# Substitutions in a nanobody against a Gordonia phosphatase domain

The target is a phosphotyrosine protein phosphatase I domain-containing protein from Gordonia, possibly a single domain of it.

Target sequence: MSEPLRILFVCTGNICRSPMAERICAGIAAATGVSVEVASAGVGALNGQQMHPYAVDVLREHRYDPDGFESRYLRPSMVSDADLVLCLAREHRAKVQQAVPVRWKRAFTLVEFAELSSVGSLDDILGARGRVDTNAEWLDIADPIGHPREDFERVYAEVEPQVQRLVEWVAVATTD

Starting nanobody, numbered sequentially along the chain: EVQLVESGGGLVQAGGSLRLSCVASGIDLSDNLNAWYRQPPGNERDWVATIQGSLTWSADSVKGRFTVSRDNAKNTLYLQMNSLEPEDTATYYCWDLEAEIWGQGTLVTVSS

The predicted pose of the binder on its target:
């Protein structure tokens, strides 16, 4: 199998949280030689917006590439084409599952997935899914929109470690 | 009822200026994320500019020519359009992130 794993990050507006996750994931994967296709979309997004300027600044300060990003409204085909859908909050996961019910098992919050990633393959993670309370508030990465720049740095600090765990998982899981 | 109502569109010659207004009712625009989009005839809606608080950003095609602003006391979003070109001809819409609603649009026609 020579095709890279396809990961879709999902939030609401696709201008803050999911673009950060996408670009952090792409950057870590490139730096570590891990093959992955990453994209993002938003359940309430409009098409064609540039990333939020504070998200751009935070990514650049941490040496990730924010350039060339355009926001996208989430379409069911994006979910169907992804191997894994990673949502920044429980409400996003619920909307993805409602939009494409046959793919419900492939949708996790990012935090939930990262917590489970140490158990093994995707099949192992699916079997262990009940170890995490799917309604827990700590699964959410709170929306920084309308808040000072410090909240965008908080989002980065919450997302980056989880994406690091994700990329480490991809490296191991795709060699099995 | 939450509504956004655009106005200020019209016919203008290339090189001219227009100021669009978007008056909100039933929702408070202050510190919210608002955007202007435009739909050229026969095309999809394109992003023009976004404002959140005092922060603004805009599409490369309008940078330096269009300025988005908001008057919180009047609950009104503005788009100042200068140095208009025929390619700016479109129906202009305002949008609010929290309510996830559009206005009805205002037509801007730029003649050569």
């Amino acid at each position: 199998m020579s095709e890279p794993l396809r990961i879709l990050f999902v939030c609401t507006g696709n201008i803050c949280r999911s673009p950060m996750a996408e670009r952090i994931c792409a950057g870590i994967a490139a730096a570590t030689g891990v093959s992955v296709e990453v994209a993002s979309a938003g359940v309430g997004a409009l098409n064609g917006q540039q990333m939020h300027p504070y998200a751009v600044d935070v990514l650049r300060e941490h040496r990730y590439d924010p350039d060339g990003f355009e926001s996208r409204y989430l379409r069911p085909s994006m979910v169907s084409d992804a191997d894994l859908v990673l949502c920044l909050a429980r409400e996003h996961r619920a909307k993805v599952q409602q939009a494409v019910p046959v793919r419900w098992k492939r949708a996790f919050t990012l935090v939930e997935f990262a917590e489970l990633s140490s158990v093994g393959s995707l099949d192992d993670i699916l079997g262990a899914r009940g170890r995490v309370d799917t309604n827990a508030e700590w699964l959410d990465i709170a929306d920084p929109i309308g808040h000072p720049r410090e909240d965008f740095e908080r989002v980065y600090a919450e997302v980056e470690p989880q994406v690091q765990r994700l990329v480490e998982w991809v490296a191991v899981a795709t060699t099995d | 009822e939450v509504q956004l109502v655009e106005s200020g569109g019209g016919l203008v010659q290339a090189g001219g200026s227009l100021r669009l207004s978007c008056v909100a009712s039933g929702i408070d625009l202050s510190d919210n994320l608002n955007a202007w989009y435009r739909q050229p005839p026969g095309n999809e809606r394109d992003w023009v500019a976004t404002i959140q608080g005092s922060l603004t950003w805009s599409a490369d095609s309008v940078k330096g020519r269009f300025t988005v602003s908001r008057d919180n006391a009047k609950n009104t979003l503005y788009l100042q359009m200068n140095s208009l070109e025929p390619e700016d001809t479109a129906t202009y819409y305002c949008w609010d992130l929290e309510a996830e609603i559009w206005g009805q649009g205002t037509l801007v026609t730029v003649s050569s």

All structures and binding effects described here are computed predictions rather than measurements.

## 1. S58Y

The S58Y mutant ranks lower than the starting design, which remains the baseline. Ser58, in the binder's CDR2, only grazes target Gln50. With tyrosine there, the complex cannot be modelled reliably, perhaps because this edge of the interface accommodates a large ring poorly.

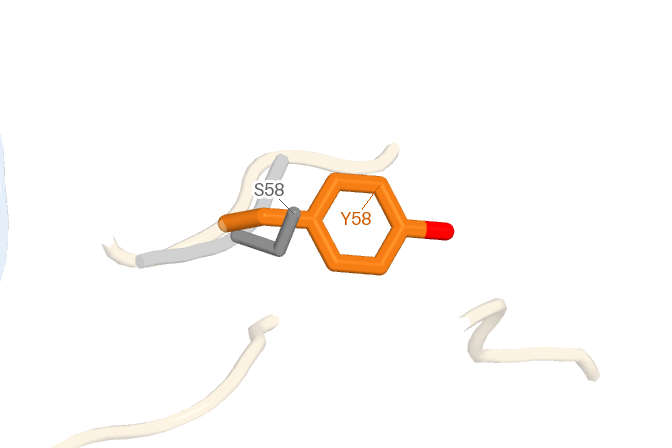
S58Y is shown with no target residue near enough to draw, in close-up colours of gray for the old side chain, orange for the new and blue for the target. Throughout, dashed lines are the polar contacts of just the one model drawn; the text counts only contacts that most of the models share.

## 2. W57F

W57F gives a poorer predicted binder and is set aside. Trp57 in CDR2 lies against target His52 and Pro53, whereas the mutant has no dependable binding geometry. Phenylalanine is still aromatic, so the larger surface or the NH group of tryptophan's indole probably matters.

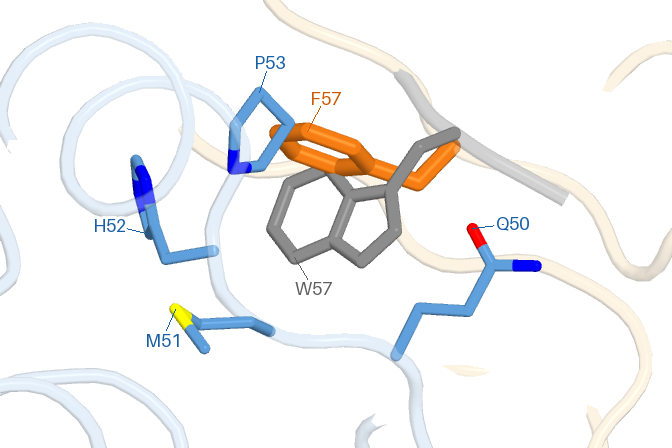
W57F, overlaid on the earlier design's pose, is shown with target Gln50, Met51, His52 and Pro53.

## 3. L55V

With L55V the modelled interaction gets stronger, and this mutant becomes the baseline. Leu55 in CDR2 rests on target Pro53 and Tyr54, and valine keeps both while adding His52. Target Gln50 also gains a contact with binder Trp57 and a hydrogen bond with framework Asp60. The shorter side chain may let the loop settle closer.

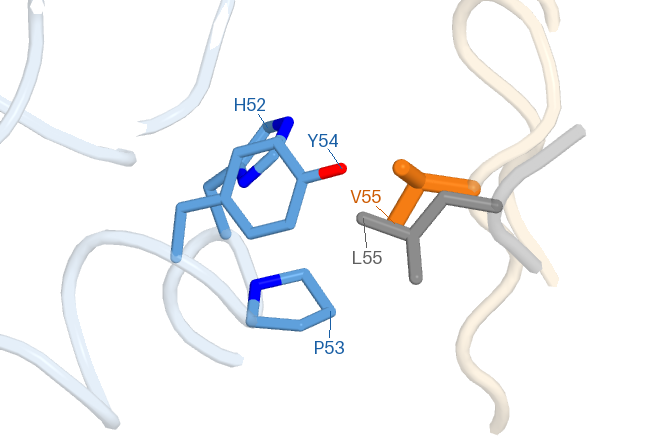
L55V is shown with target His52, Pro53 and Tyr54.

## 4. L97Y

L97Y outperforms the baseline in silico and is carried forward. Leu97 in CDR3 makes no lasting contact, but tyrosine reaches target Thr12 and Ile145 and hydrogen-bonds to Asp143. A ring tipped with a hydroxyl appears well matched to this partly nonpolar, partly acidic patch. Binder Tyr37 also picks up target Gln49.

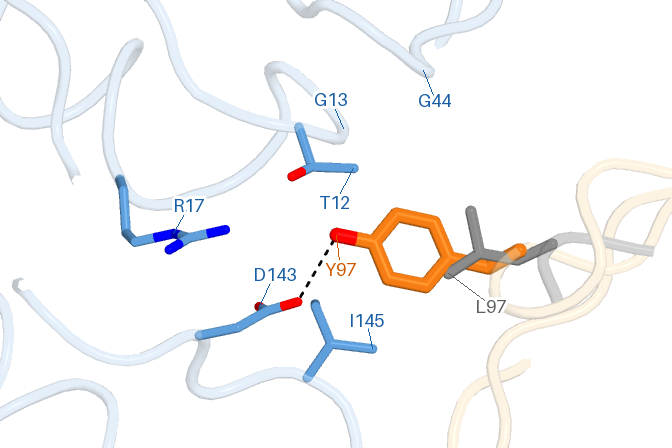
L97Y is shown with target Thr12, Gly13, Arg17, Gly44, Asp143 and Ile145.

## 5. W57Q

The W57Q mutant is predicted to bind much more weakly and is dropped. In the baseline, Trp57 covers target Gln50, His52 and Pro53 and hydrogen-bonds to the Gln50 backbone. Glutamine can donate hydrogen bonds but lacks the broad ring, a plausible reason why no trustworthy complex emerges.

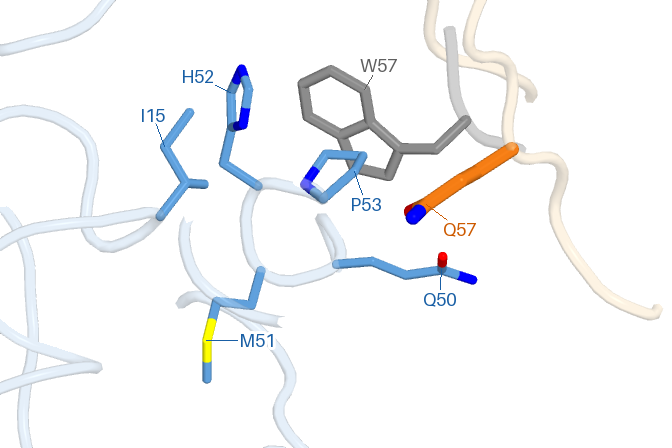
W57Q is shown with target Ile15, Gln50, Met51, His52 and Pro53.

## 6. L33Y + Q52Y + V55M

L33Y + Q52Y + V55M ranks far lower, leaving the baseline unchanged. Beforehand, Leu33 in CDR1 touches target Ile145, Gln52 in CDR2 hydrogen-bonds to target His52, and Val55 sits against target His52, Pro53 and Tyr54. The mutant's placement is uncertain. Every replacement is larger, so crowding is possible, but no single substitution can be blamed.

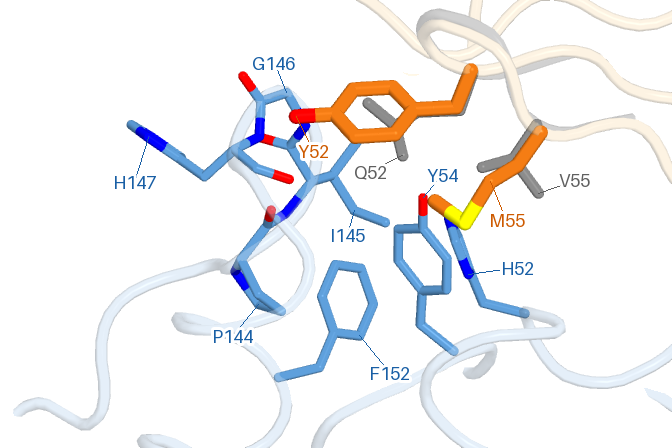
V55M and Q52Y, overlaid on the earlier design's pose, are shown with target His52, Tyr54, Pro144, Ile145, Gly146, His147 and Phe152.

## 7. W95E

W95E makes a much poorer predicted binder and is not kept. Trp95 in CDR3 joins the binder's Tyr37 and Trp102 around target Leu46. Glutamate would put a charge into this hydrophobic cluster while removing a ring, which may explain why the model finds no convincing arrangement.

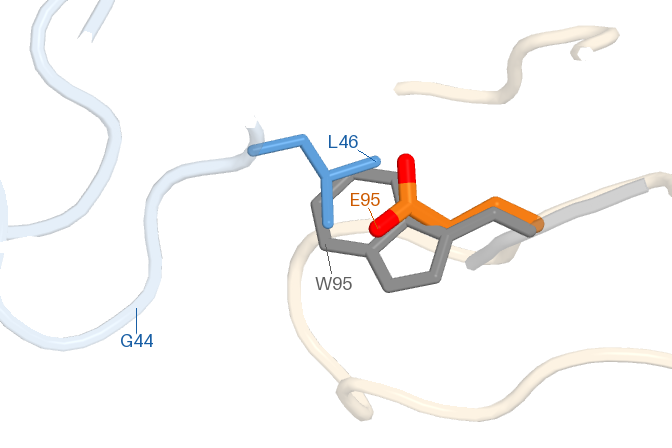
W95E, overlaid on the earlier design's pose, is shown with target Gly44 and Leu46.

## 8. W57N

W57N underperforms in silico by a wide margin, so tryptophan stays. The complex again becomes unreliable. Asparagine, shorter even than glutamine, seems unable to replace a side chain that spans target Gln50, His52 and Pro53 while bonding to the backbone.

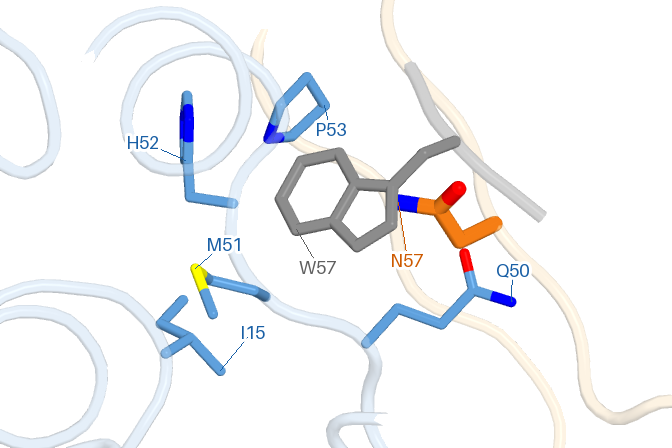
W57N is shown with target Ile15, Gln50, Met51, His52 and Pro53.

## 9. E100Q

The E100Q mutant is predicted to bind much more tightly and takes over as the baseline. Glu100 in CDR3 merely brushes target Gly44, whereas glutamine lies against it and hydrogen-bonds to its backbone. The side chains are similar in size, so the likely advantage is chemical: an amide can donate to a backbone carbonyl, which a carboxylate cannot.

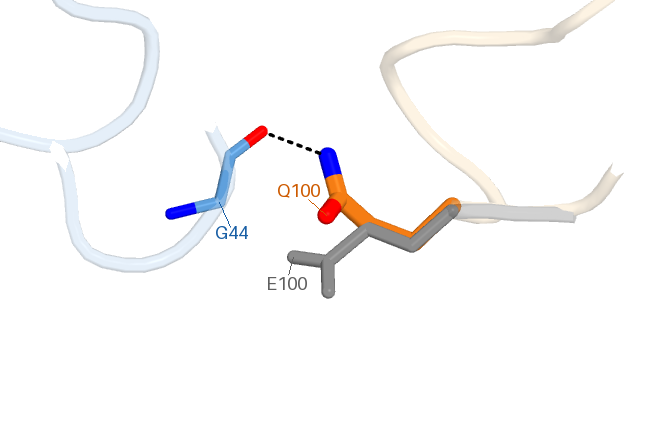
E100Q is shown with target Gly44.

## 10. Y97F

Y97F weakens the modelled interaction, and tyrosine is retained. Phenylalanine keeps target Thr12 and adds Gly13, but loses Ile145 and the hydrogen bond to Asp143. Elsewhere, binder Gln52 meets target Ile145, Trp57 meets Ile15, and Asp60 regains a bond to Gln50 that comes and goes between models. These gains do not compensate, suggesting that the hydroxyl is valuable.

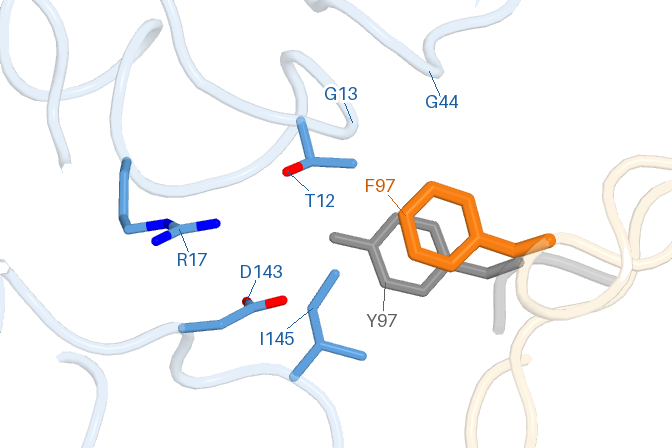
Y97F is shown with target Thr12, Gly13, Arg17, Gly44, Asp143 and Ile145.

## 11. D31G

D31G ranks lower and is discarded. This CDR1 position only skims target Gly146 with either residue, so the contacts do not explain the result. Glycine might make the loop more flexible.

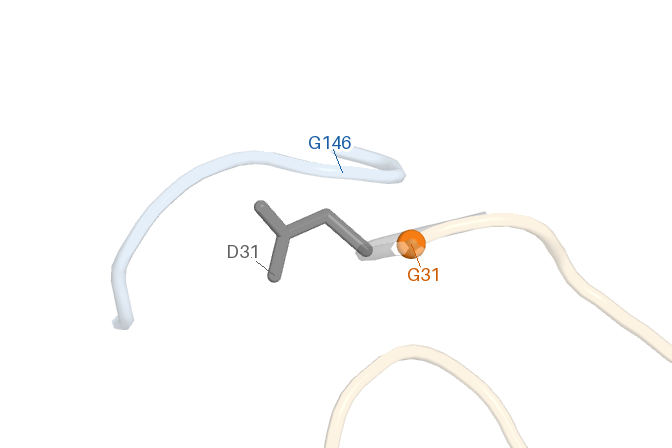
D31G is shown with target Gly146.

## 12. T56V

T56V ranks about level with the baseline and is not adopted. Thr56 in CDR2 has only marginal contact with target Pro53, and valine has no persistent partner. Exchanging a hydroxyl for a methyl seems to matter little at this peripheral position.

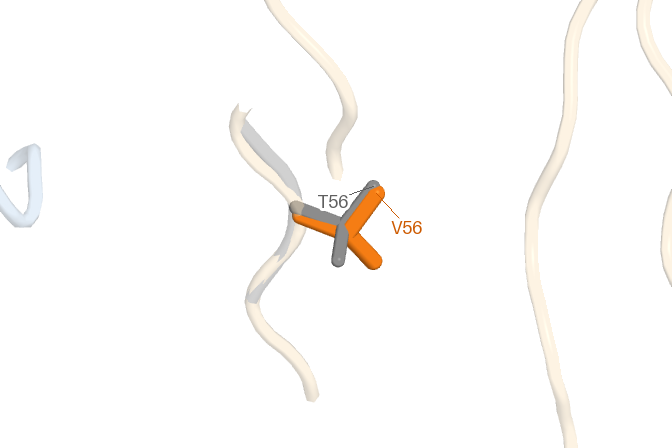
T56V is shown with no target residue close enough to draw.

## 13. Q52F

With Q52F, predicted binding becomes much weaker, and the baseline stands. Phenylalanine cannot reproduce the hydrogen bond from binder Gln52 to target His52, and the mutant yields no credible docking. The position appears to prefer a compact polar group to a bulky ring, consistent with the earlier mutant containing Q52Y.

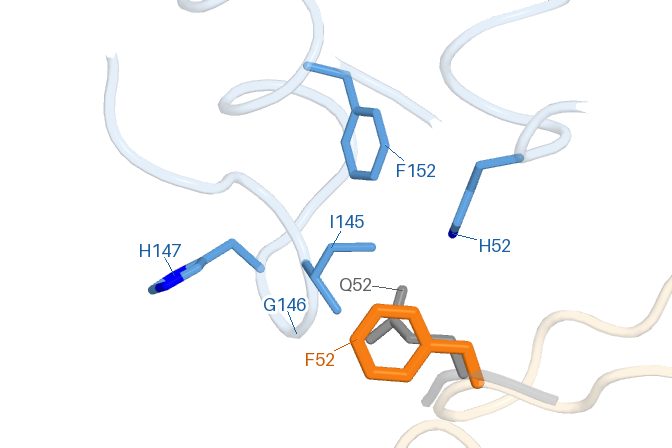
Q52F is shown with target His52, Ile145, Gly146, His147 and Phe152.

## 14. Y97T

Y97T is a poorer predicted binder and goes no further. Threonine has a hydroxyl but is apparently too short to reach target Thr12, Asp143 or Ile145. Binder Leu33 also loses target Ile145, and Gln100 loses its hold on Gly44, although the peripheral gains seen with Y97F recur. Tyrosine may therefore help position neighbouring residues as well.

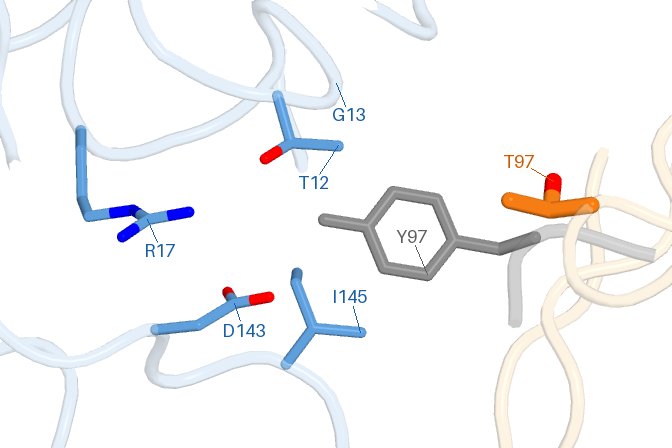
Y97T is shown with target Thr12, Gly13, Arg17, Asp143 and Ile145.

## 15. T50S

T50S leaves the modelled interaction essentially unchanged, and the baseline keeps threonine. Both residues hydrogen-bond from CDR2 to target Gln49. The shared hydroxyl seems to do the work, with the methyl adding little.

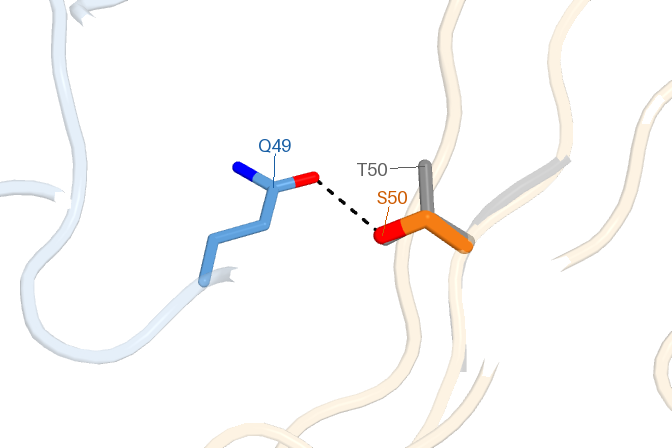
T50S is shown with target Gln49.

## 16. W57R

The W57R mutant ranks far lower and is rejected, with no well-defined binding mode. Arginine is long and can donate hydrogen bonds, but it is flexible and charged. Like the other replacements here, it probably cannot match the indole's fit across target Gln50, His52 and Pro53.

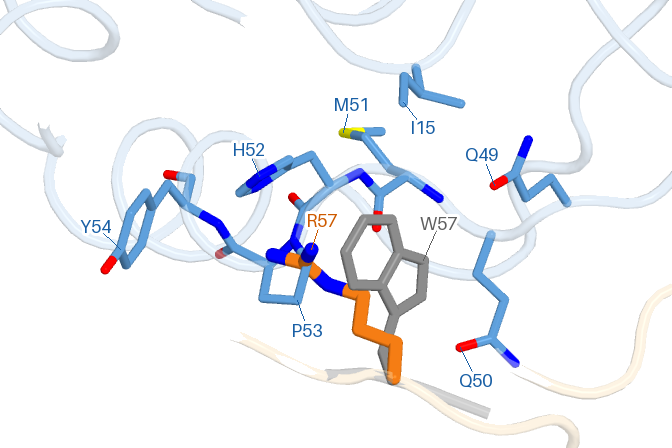
W57R, overlaid on the earlier design's pose, is shown with target Ile15, Gln49, Gln50, Met51, His52, Pro53 and Tyr54.

## 17. N32R + Q52D + G53A

N32R + Q52D + G53A outperforms the baseline in silico and replaces it. Binder Asp52 keeps the hydrogen bond to target His52, nestles against that residue and adds a bond to the Gly146 backbone. Binder Trp57 gains target Ile15, and Tyr97 fits closer to Asp143. Positions 32 in CDR1 and 53 in CDR2 have no sustained target contact before or after. The aspartate offers the most visible explanation, but its contribution cannot be separated from theirs.

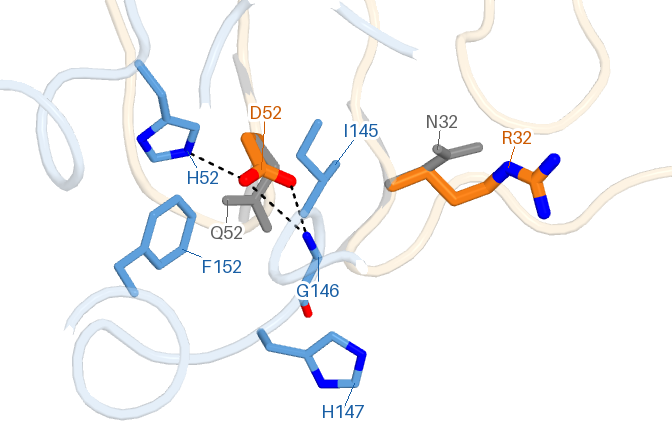
Q52D and N32R are shown with target His52, Ile145, Gly146, His147 and Phe152.

## The resulting design

The best design carries N32R + Q52D + G53A + L55V + L97Y + E100Q. It ranks far higher than the starting nanobody, and its interface is predicted with confidence.

Final sequence: EVQLVESGGGLVQAGGSLRLSCVASGIDLSDRLNAWYRQPPGNERDWVATIDASVTWSADSVKGRFTVSRDNAKNTLYLQMNSLEPEDTATYYCWDYEAQIWGQGTLVTVSS

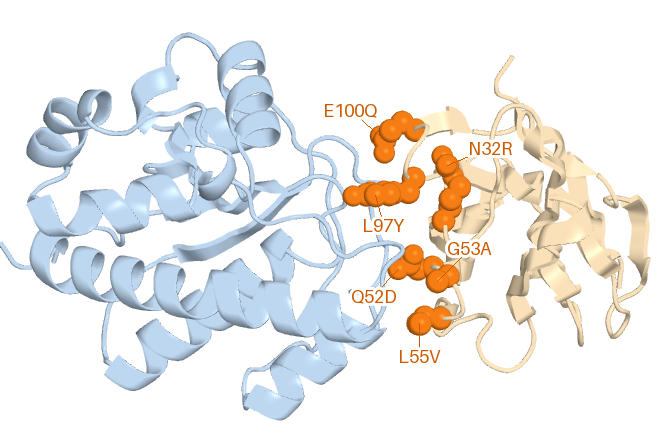
The whole final complex shows the target in pale blue, the binder in pale orange and the side chains that differ from the start as orange spheres.

## What the predictions favor

The predictions favor two aromatic anchors on the binder. Trp57 covers target Ile15, Gln50, His52 and Pro53, and no tested replacement matches it. Trp95, with Tyr37 and Trp102, surrounds target Leu46. Binder Trp47 against target Gly48 to Gln50 and Leu33 against Ile145 extend the surface, though neither is tested alone.

Around these anchors, the preferred side chains are a compact hydrophobic valine at binder position 55, a tyrosine at 97 that reaches target Asp143, and a neutral amide at 100 for the Gly44 backbone. Position 52 appears to suit a polar residue that bonds to target His52, with aspartate supported only in combination. Either threonine or serine serves at 50, and position 56 tolerates valine.

The models argue against replacing Trp57, putting an acid at 95 or 100, placing bulky rings at 52 or 58, shortening Tyr97 or removing its hydroxyl, and introducing glycine at 31.